Student: The target is an ABM domain-containing protein from Alphaproteobacteria.

Target sequence: MSEQLTVVAHLVARPHKIDETKKFLLSLIDATRAEPGCIDYDLHQDDDRPAEFTFYENWKNRAEWDKHMETPNLHEFARRADELFAVPPHIRLMTMISK

Starting minibinder: SEENAGLTIEQRLEKMRREALADLAQLRASTEADAAEYGIPDGNVAEIRAQEDEAERGILAAQTPSEFMQLFFAIGFIRRRLREDRDAVIAGLQ

The two are predicted to dock like this:
């Protein structure tokens, strides 16, 4: 059965790409939140390490997140990843087990 | 919807697999061409080939759109590694 999916994506910008990365990641918010399967799509910047960002996401199920991965915005994200990030994005898929 | 019924998940996955394999093939060709043209150190080329081989294994095993997205990231970062190694030779750092 399809269950709600939690996604945590950790992103590390290259040192001289921090502001550009922040601007780009913020640009994904409105369209992603408008996707029918999106419950939460929240961008965070680490308080101590300004190059480090985290998306905290909740999706109705895995299939809806897979649809998100096929959107033009996420193709653009993948295309620009080696330009903006120091290391490949680290993405964890999880199921909320607390109520 | 009619659009969802028109393409199966298996058809979309196979399209992604073909695209990832094509992307990797272009990278492999670039690796061999740059290694020959610029004289990239053999150890660096071997490491890049190992990363390409690992990416290929991942592409062949992938079963979800998100796994393919991760492989597109990996290919892009290998391409950046190749570019950096070439640029270091050009700059006289090798």
């Amino acid at each position: 059965m399809s269950e709600q999916l939690t996604v945590v994506a950790h992103l590390v910008a290259r040192p001289h790409k921090i502001d550009e990365t922040k601007k780009f990641l913020l640009s994904l918010i409105d369209a992603t939140r408008a996707e029918p399967g999106c419950i939460d799509y929240d961008l965070h910047q680490d308080d101590d390490r300004p190059a480090e960002f985290t998306f905290y996401e909740n999706w109705k199920n895995r299939a809806e997140w897979d649809k998100h991965m096929e959107t033009p915005n996420l193709h653009e994200f993948a295309r620009r990843a080696d330009e903006l990030f120091a290391v490949p994005p680290h993405i964890r898929l999880m199921t909320m087990i607390s109520k | 919807s009619e659009e969802n019924a028109g393409l199966t998940i298996e058809q979309r996955l196979e399209k992604m697999r073909r695209e990832a394999l094509a992307d990797l093939a272009q990278l492999r060709a670039s690796t061999e061409a740059d290694a020959a043209e610029y004289g990239i150190p053999d150890g660096n080329v071997a490491e890049i080939r190992a990363q390409e081989d690992e990416a290929e294994r991942g592409i062949l095993a992938a079963q979800t759109p998100s796994e393919f997205m991760q492989l597109f990231f990996a290919i892009g970062f290998i391409r950046r590694r190749l570019r950096e190694d070439r640029d270091a030779v050009i700059a006289g750092l090798q």

All structures and binding effects here are computed, and would take experiments to confirm.

What does Phe73→Ala + Arg80→Met do in the binder?

Tutor: It comes out about level in the prediction, so the starting design remains the parent, the best so far. Both positions lie on binder helix 3. Phe73 covers target Phe77, Ala78, Ala81, Pro89 and Ile91, whereas alanine only grazes Ala78 and Ala81. Met80 gives up arginine's hydrogen bonds to the target backbone at Asp82, Phe85 and Ala86, but also removes a positive charge near target Arg14. That relief may offset some losses, though the contacts don't fully explain the tie.

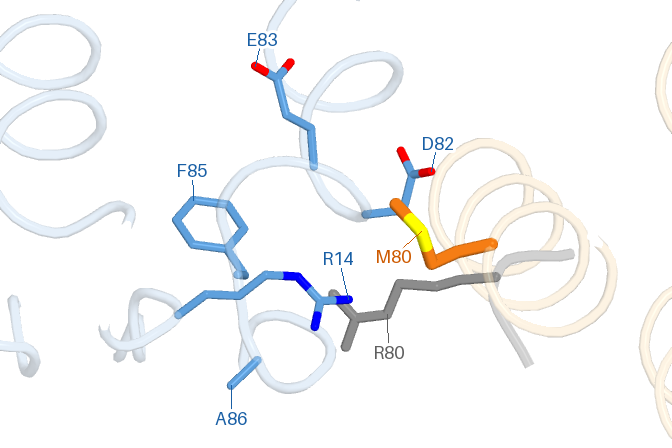
Binder Arg80→Met near target Arg14, Asp82, Phe85 and Ala86, with the old side chain gray, the new one orange and target residues blue. In every panel, a dashed line is a polar contact in that particular model; some don't hold up in repeat predictions, and the text doesn't count them.

Student: What about Gly58→Ala + Arg80→Phe?

Tutor: That falls far behind the parent in the prediction. No reliable bound structure emerges, so there are no new contacts to read. A phenylalanine side chain cannot make the hydrogen bonds of binder Arg80. Gly58, on binder helix 2, has no stable target contact, but a methyl there might disturb the fold. Either swap could be responsible.

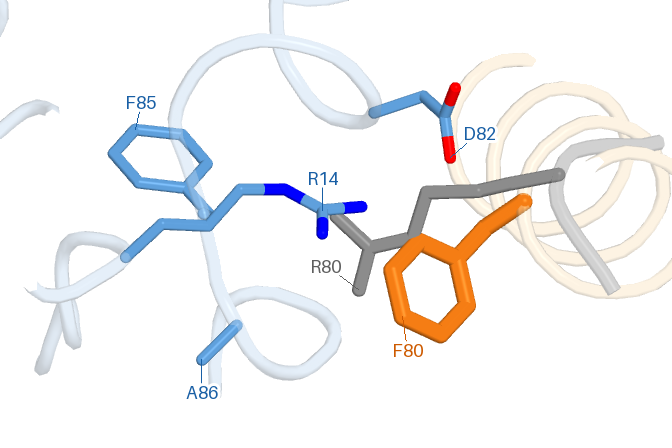
Binder Arg80→Phe with target Arg14, Asp82, Phe85 and Ala86.

Student: And Ser66→Phe?

Tutor: The prediction puts it far ahead, and it becomes the parent. Serine at this helix 3 position rests against target Trp65 alone. Phenylalanine keeps that contact and reaches target Ile91 and Leu93. The ring probably buries a hydrophobic patch that a small polar side chain leaves exposed.

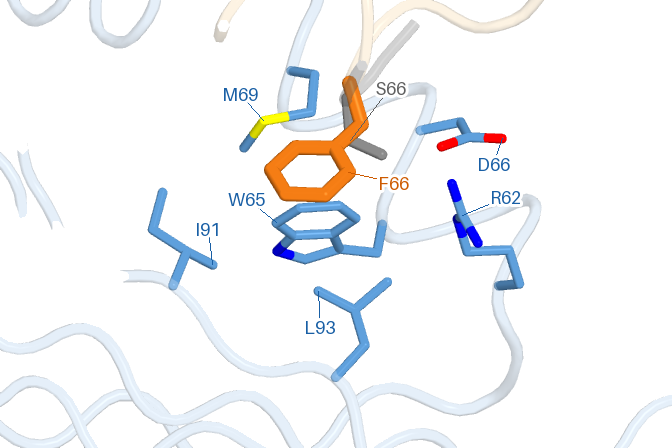
Binder Ser66→Phe beside target Trp65, Met69, Ile91 and Leu93.

Student: How does Phe66→Ala + Phe72→Val compare?

Tutor: It comes out behind in the prediction, and both swaps are dropped. Binder Ala66 still meets target Trp65 but loses Ile91 and Leu93. Further along helix 3, Val72 sits more closely against target Ala78 than phenylalanine does. Given the previous step, losing the ring at 66 is the likelier cause.

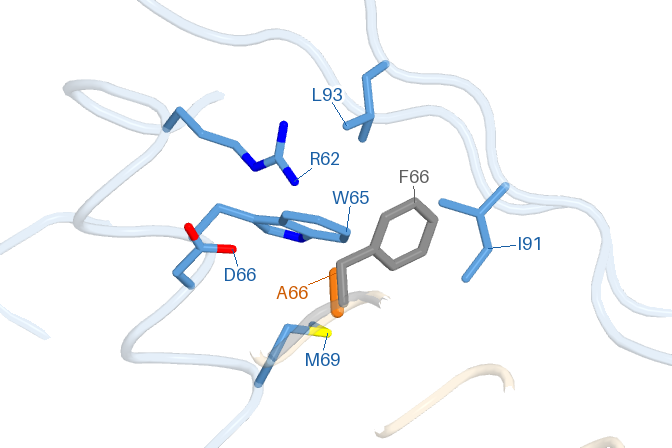
Binder Phe66→Ala beside target Trp65, Met69, Ile91 and Leu93.

Student: What happens with Phe77→Ile + Arg80→Met?

Tutor: This step lands far behind in the prediction, with no dependable placement on the target. In the parent, Phe77 on helix 3 lies across target Ala81, Asp82, Phe85, Val87 and Pro88, a surface that the shorter isoleucine may fail to span. Since binder Met80 is tolerated in the first step, suspicion falls on Ile77, although the backgrounds differ.

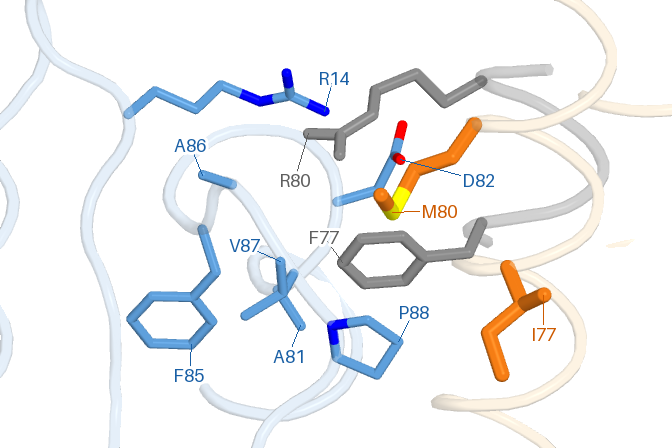
Binder Phe77→Ile + Arg80→Met with target Arg14, Ala81, Asp82, Phe85, Val87 and Pro88.

Student: Where does Met69→Ile + Phe73→Gly end up?

Tutor: Ahead in the prediction, so both swaps carry forward. On binder helix 3, Ile69 keeps methionine's contacts with target Met69 and Leu74 and adds His75. Binder Phe66 now also meets target Met69, and binder Phe72 meets target His75. Gly73, however, surrenders the ring's broad contact and just brushes target Ala78. Closer seating around 69 may outweigh that loss, but neither swap can take the credit alone.

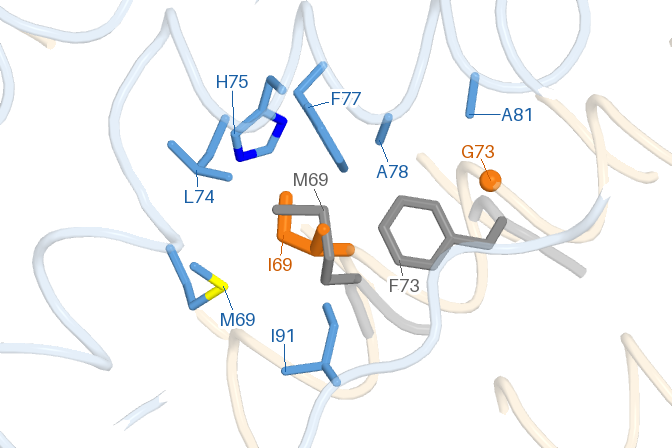
Binder Met69→Ile + Phe73→Gly with target Met69, Leu74, His75, Phe77, Ala78 and Ala81.

Student: Does Glu2→Pro change anything?

Tutor: The prediction is essentially unchanged, and the parent stays. Position 2 is in the binder's N-terminal loop, where neither residue holds a lasting contact with the target.

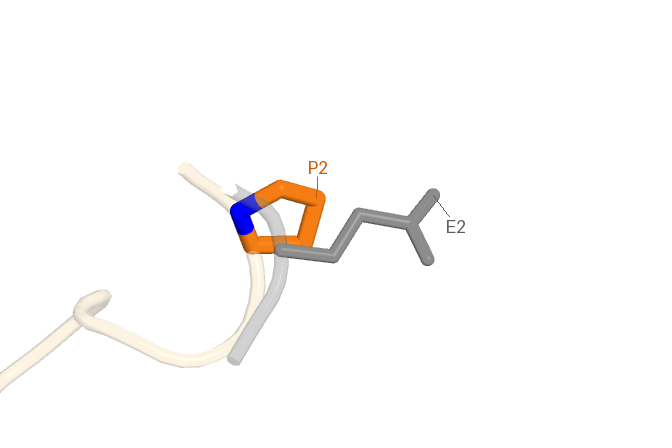
Binder Glu2→Pro, with no target residue near enough to show.

Student: How about Ile9→Tyr + Gly73→Ile?

Tutor: This pair comes out ahead in the prediction and makes the new parent. Where glycine offers almost nothing, binder Ile73 fits against target Phe77, Ala78, Ala81 and Pro89. Binder Phe77 also regains a contact with target Phe85 that the Gly73 parent lacks. On helix 1, position 9 merely trades a glancing touch of target Glu70 for one of Asp66. Ile73 is the likelier contributor, since it covers nonpolar surface and suits a helix better than glycine, but it isn't tested alone.

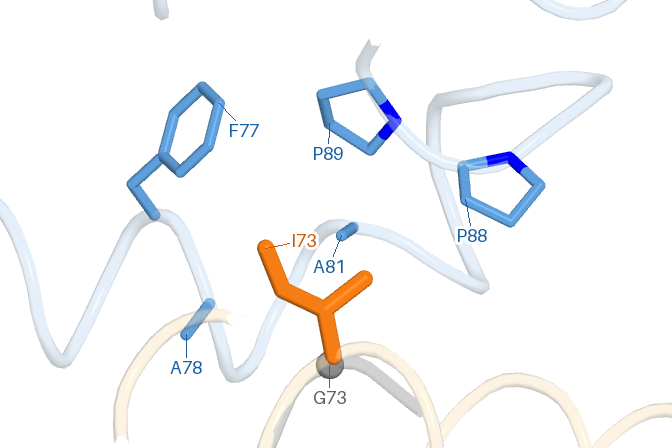
Binder Gly73→Ile facing target Phe77, Ala78, Ala81 and Pro89.

Student: What comes of Pro65→Tyr + Phe77→Met?

Tutor: It drops far behind in the prediction and is set aside. Binder Pro65, at the start of helix 3, touches target Asp66 and Glu70; tyrosine shifts to target Met69 and Glu70. Binder Met77 keeps most of the ring's neighbors but loses target Val87, and binder Ile69 loses target His75. Proline may help start the helix, and a rigid ring may fit better than flexible methionine, but these modest changes don't fully explain so large a drop.

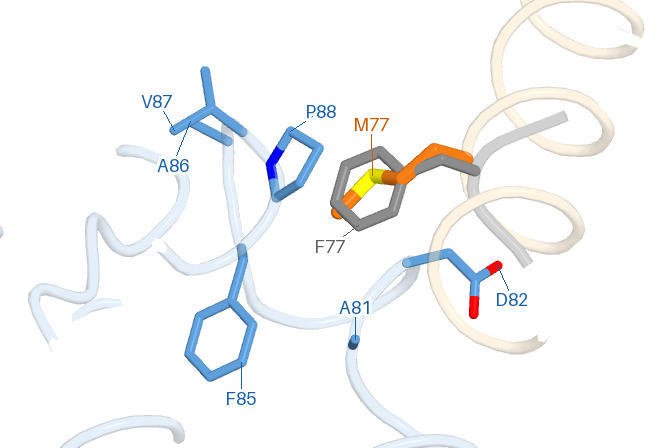
Binder Phe77→Met among target Ala81, Asp82, Phe85, Val87 and Pro88.

Student: And Arg12→Asn + Arg80→Trp?

Tutor: The prediction places it behind, so both arginines stay. On binder helix 1, Asn12 replaces a salt bridge to target Glu70 with a hydrogen bond. Binder Trp80 leans on target Arg14 and Asp82 and removes the like-charge pairing, but loses the hydrogen bonds to the target backbone. Either polar loss could outweigh the added packing.

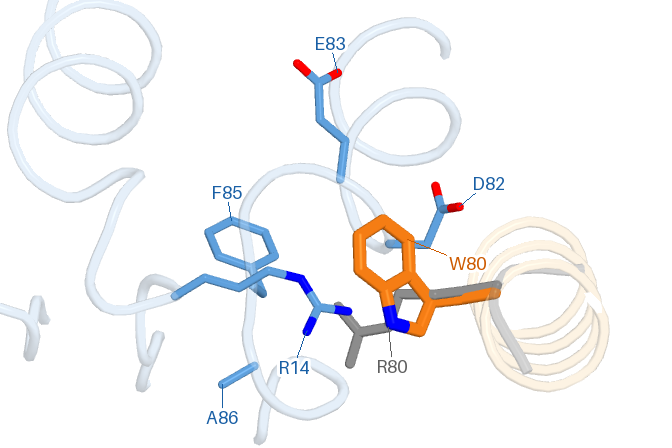
Binder Arg80→Trp near target Arg14, Asp82, Phe85 and Ala86.

Student: How does Glu2→Lys + Ile69→Trp fare?

Tutor: About even in the prediction, so neither is kept. Binder Lys2, like glutamate, stays clear of the target. Trp69 retains target Met69, Leu74 and Ala78, loses His75, reaches Phe77, Pro89 and Ile91, and hydrogen bonds to the Leu74 backbone. There appears to be room for a large ring, yet the wider contact brings no predicted advantage.

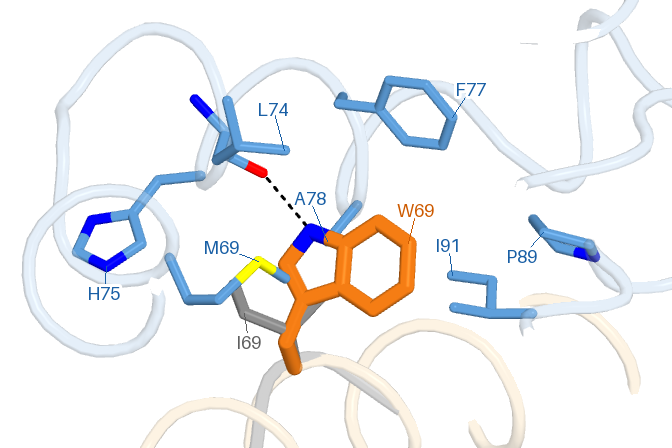
Binder Ile69→Trp with target Met69, Leu74, His75, Phe77, Pro89 and Ile91.

Student: What does Arg83→Glu do?

Tutor: It comes out roughly level in the prediction, leaving the parent in place. Arg83 on binder helix 3 forms a salt bridge with target Asp82, while glutamate makes no persistent contact. The bridge seems to contribute little, perhaps because water competes well for charges at an interface's edge.

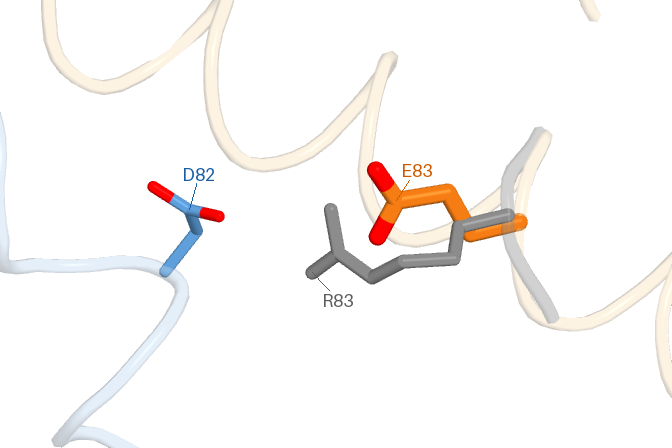
Binder Arg83→Glu near target Asp82.

Student: What about Ile73→Ala + Phe77→Ser?

Tutor: That comes out far behind the parent in the prediction. Of isoleucine's partners, binder Ala73 keeps only target Ala78. Binder Ser77 hydrogen bonds to target Asp82 but abandons Ala81, Phe85, Val87 and Pro88, and binder Phe66 slips off target Leu93. Even a new salt bridge from binder Arg80 to target Asp82 apparently cannot replace the lost nonpolar burial. Small residues at 73 are tolerated in earlier steps, which points toward Ser77.

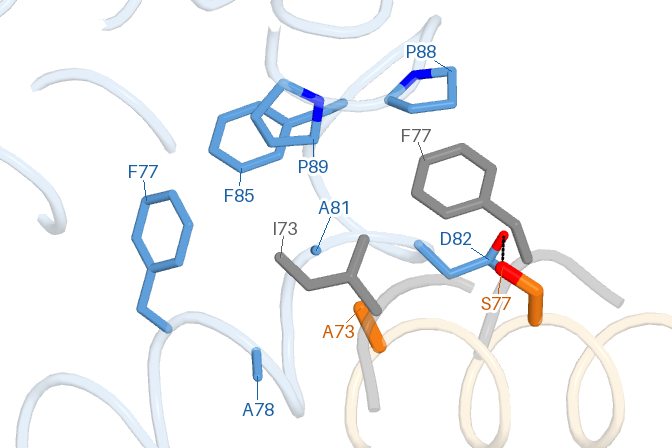
Binder Ile73→Ala + Phe77→Ser with target Phe77, Ala78, Ala81, Asp82, Phe85 and Pro88.

Student: And Ser1→Met?

Tutor: The prediction shows about a tie, and serine stays. At the binder's N-terminus, serine has no regular partner, while methionine reaches target Pro72 and His75. A mobile chain end may gain too little from such contacts to matter.

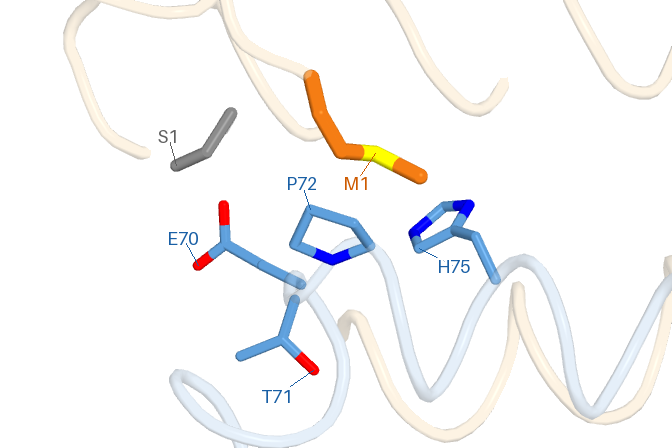
Binder Ser1→Met near target Pro72 and His75, with the old binder overlaid on the new pose.

Student: How does Thr64→Asp compare?

Tutor: Neither clearly ahead nor behind in the prediction, so the parent is unchanged. In the loop before binder helix 3, threonine skims target Arg62 and Asp66, and aspartate forms a salt bridge with Arg62. The cost of stripping water from the charges may cancel their attraction.

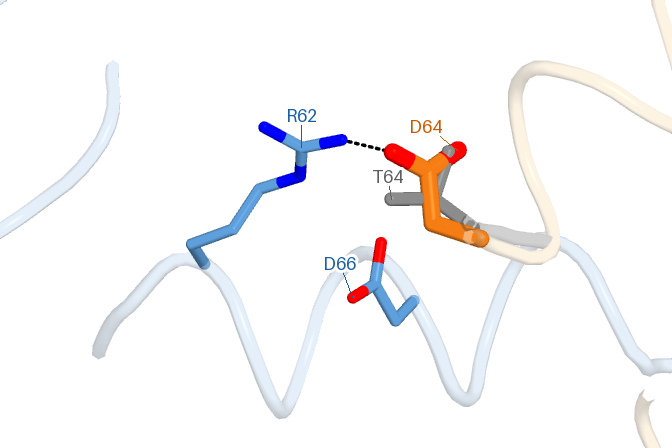
Binder Thr64→Asp beside target Arg62 and Asp66.

Student: What happens with Ile69→Glu?

Tutor: It falls behind in the prediction, and isoleucine is retained. Binder Glu69 still lies against target Met69, Leu74 and Ala78 but loses His75. These remaining neighbors are nonpolar, so burying a charge there is probably costly. That fits with methionine, isoleucine and tryptophan all being accommodated.

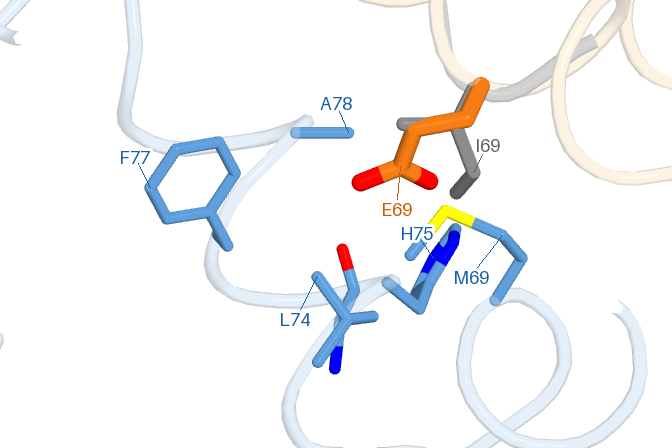
Binder Ile69→Glu among target Met69, Leu74, His75 and Ala78.

Student: Which design is best overall?

Tutor: The current parent, carrying Ile9→Tyr + Ser66→Phe + Met69→Ile + Phe73→Ile. It comes out far ahead of the start in the prediction, with a confidently modelled interface.

Its sequence: SEENAGLTYEQRLEKMRREALADLAQLRASTEADAAEYGIPDGNVAEIRAQEDEAERGILAAQTPFEFIQLFIAIGFIRRRLREDRDAVIAGLQ

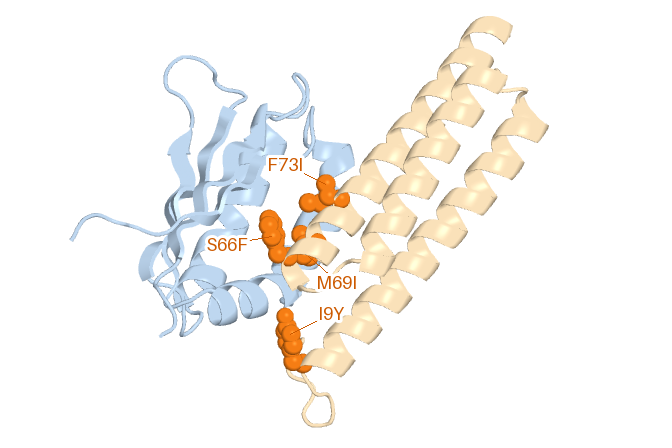
The whole final complex, with the target pale blue, the binder pale orange and side chains that differ from the start as orange spheres.

Student: So what does this target want from a binder?

Tutor: The predictions favor a hydrophobic stripe along binder helix 3. The clearest evidence is for phenylalanine at 66, covering target Trp65, Ile91 and Leu93. Binder position 69 suits a nonpolar side chain near target Met69 and Leu74, and isoleucine is large enough. Position 73 is more forgiving, with isoleucine against target Phe77 and Pro89 in the best design. Binder Phe77 looks worth keeping over target Phe85, Val87 and Pro88: every variant replacing it falls far behind, though always alongside another swap.

Around that stripe, the predictions favor retaining binder Arg12 for target Glu70, binder Arg80 for the target backbone, and Pro65 at the start of the helix, again on evidence from paired swaps. They argue against a negative charge at binder 69 or small side chains at 66 and 77, and show little reward for salt bridges at 64 and 83 or changes at the N-terminus.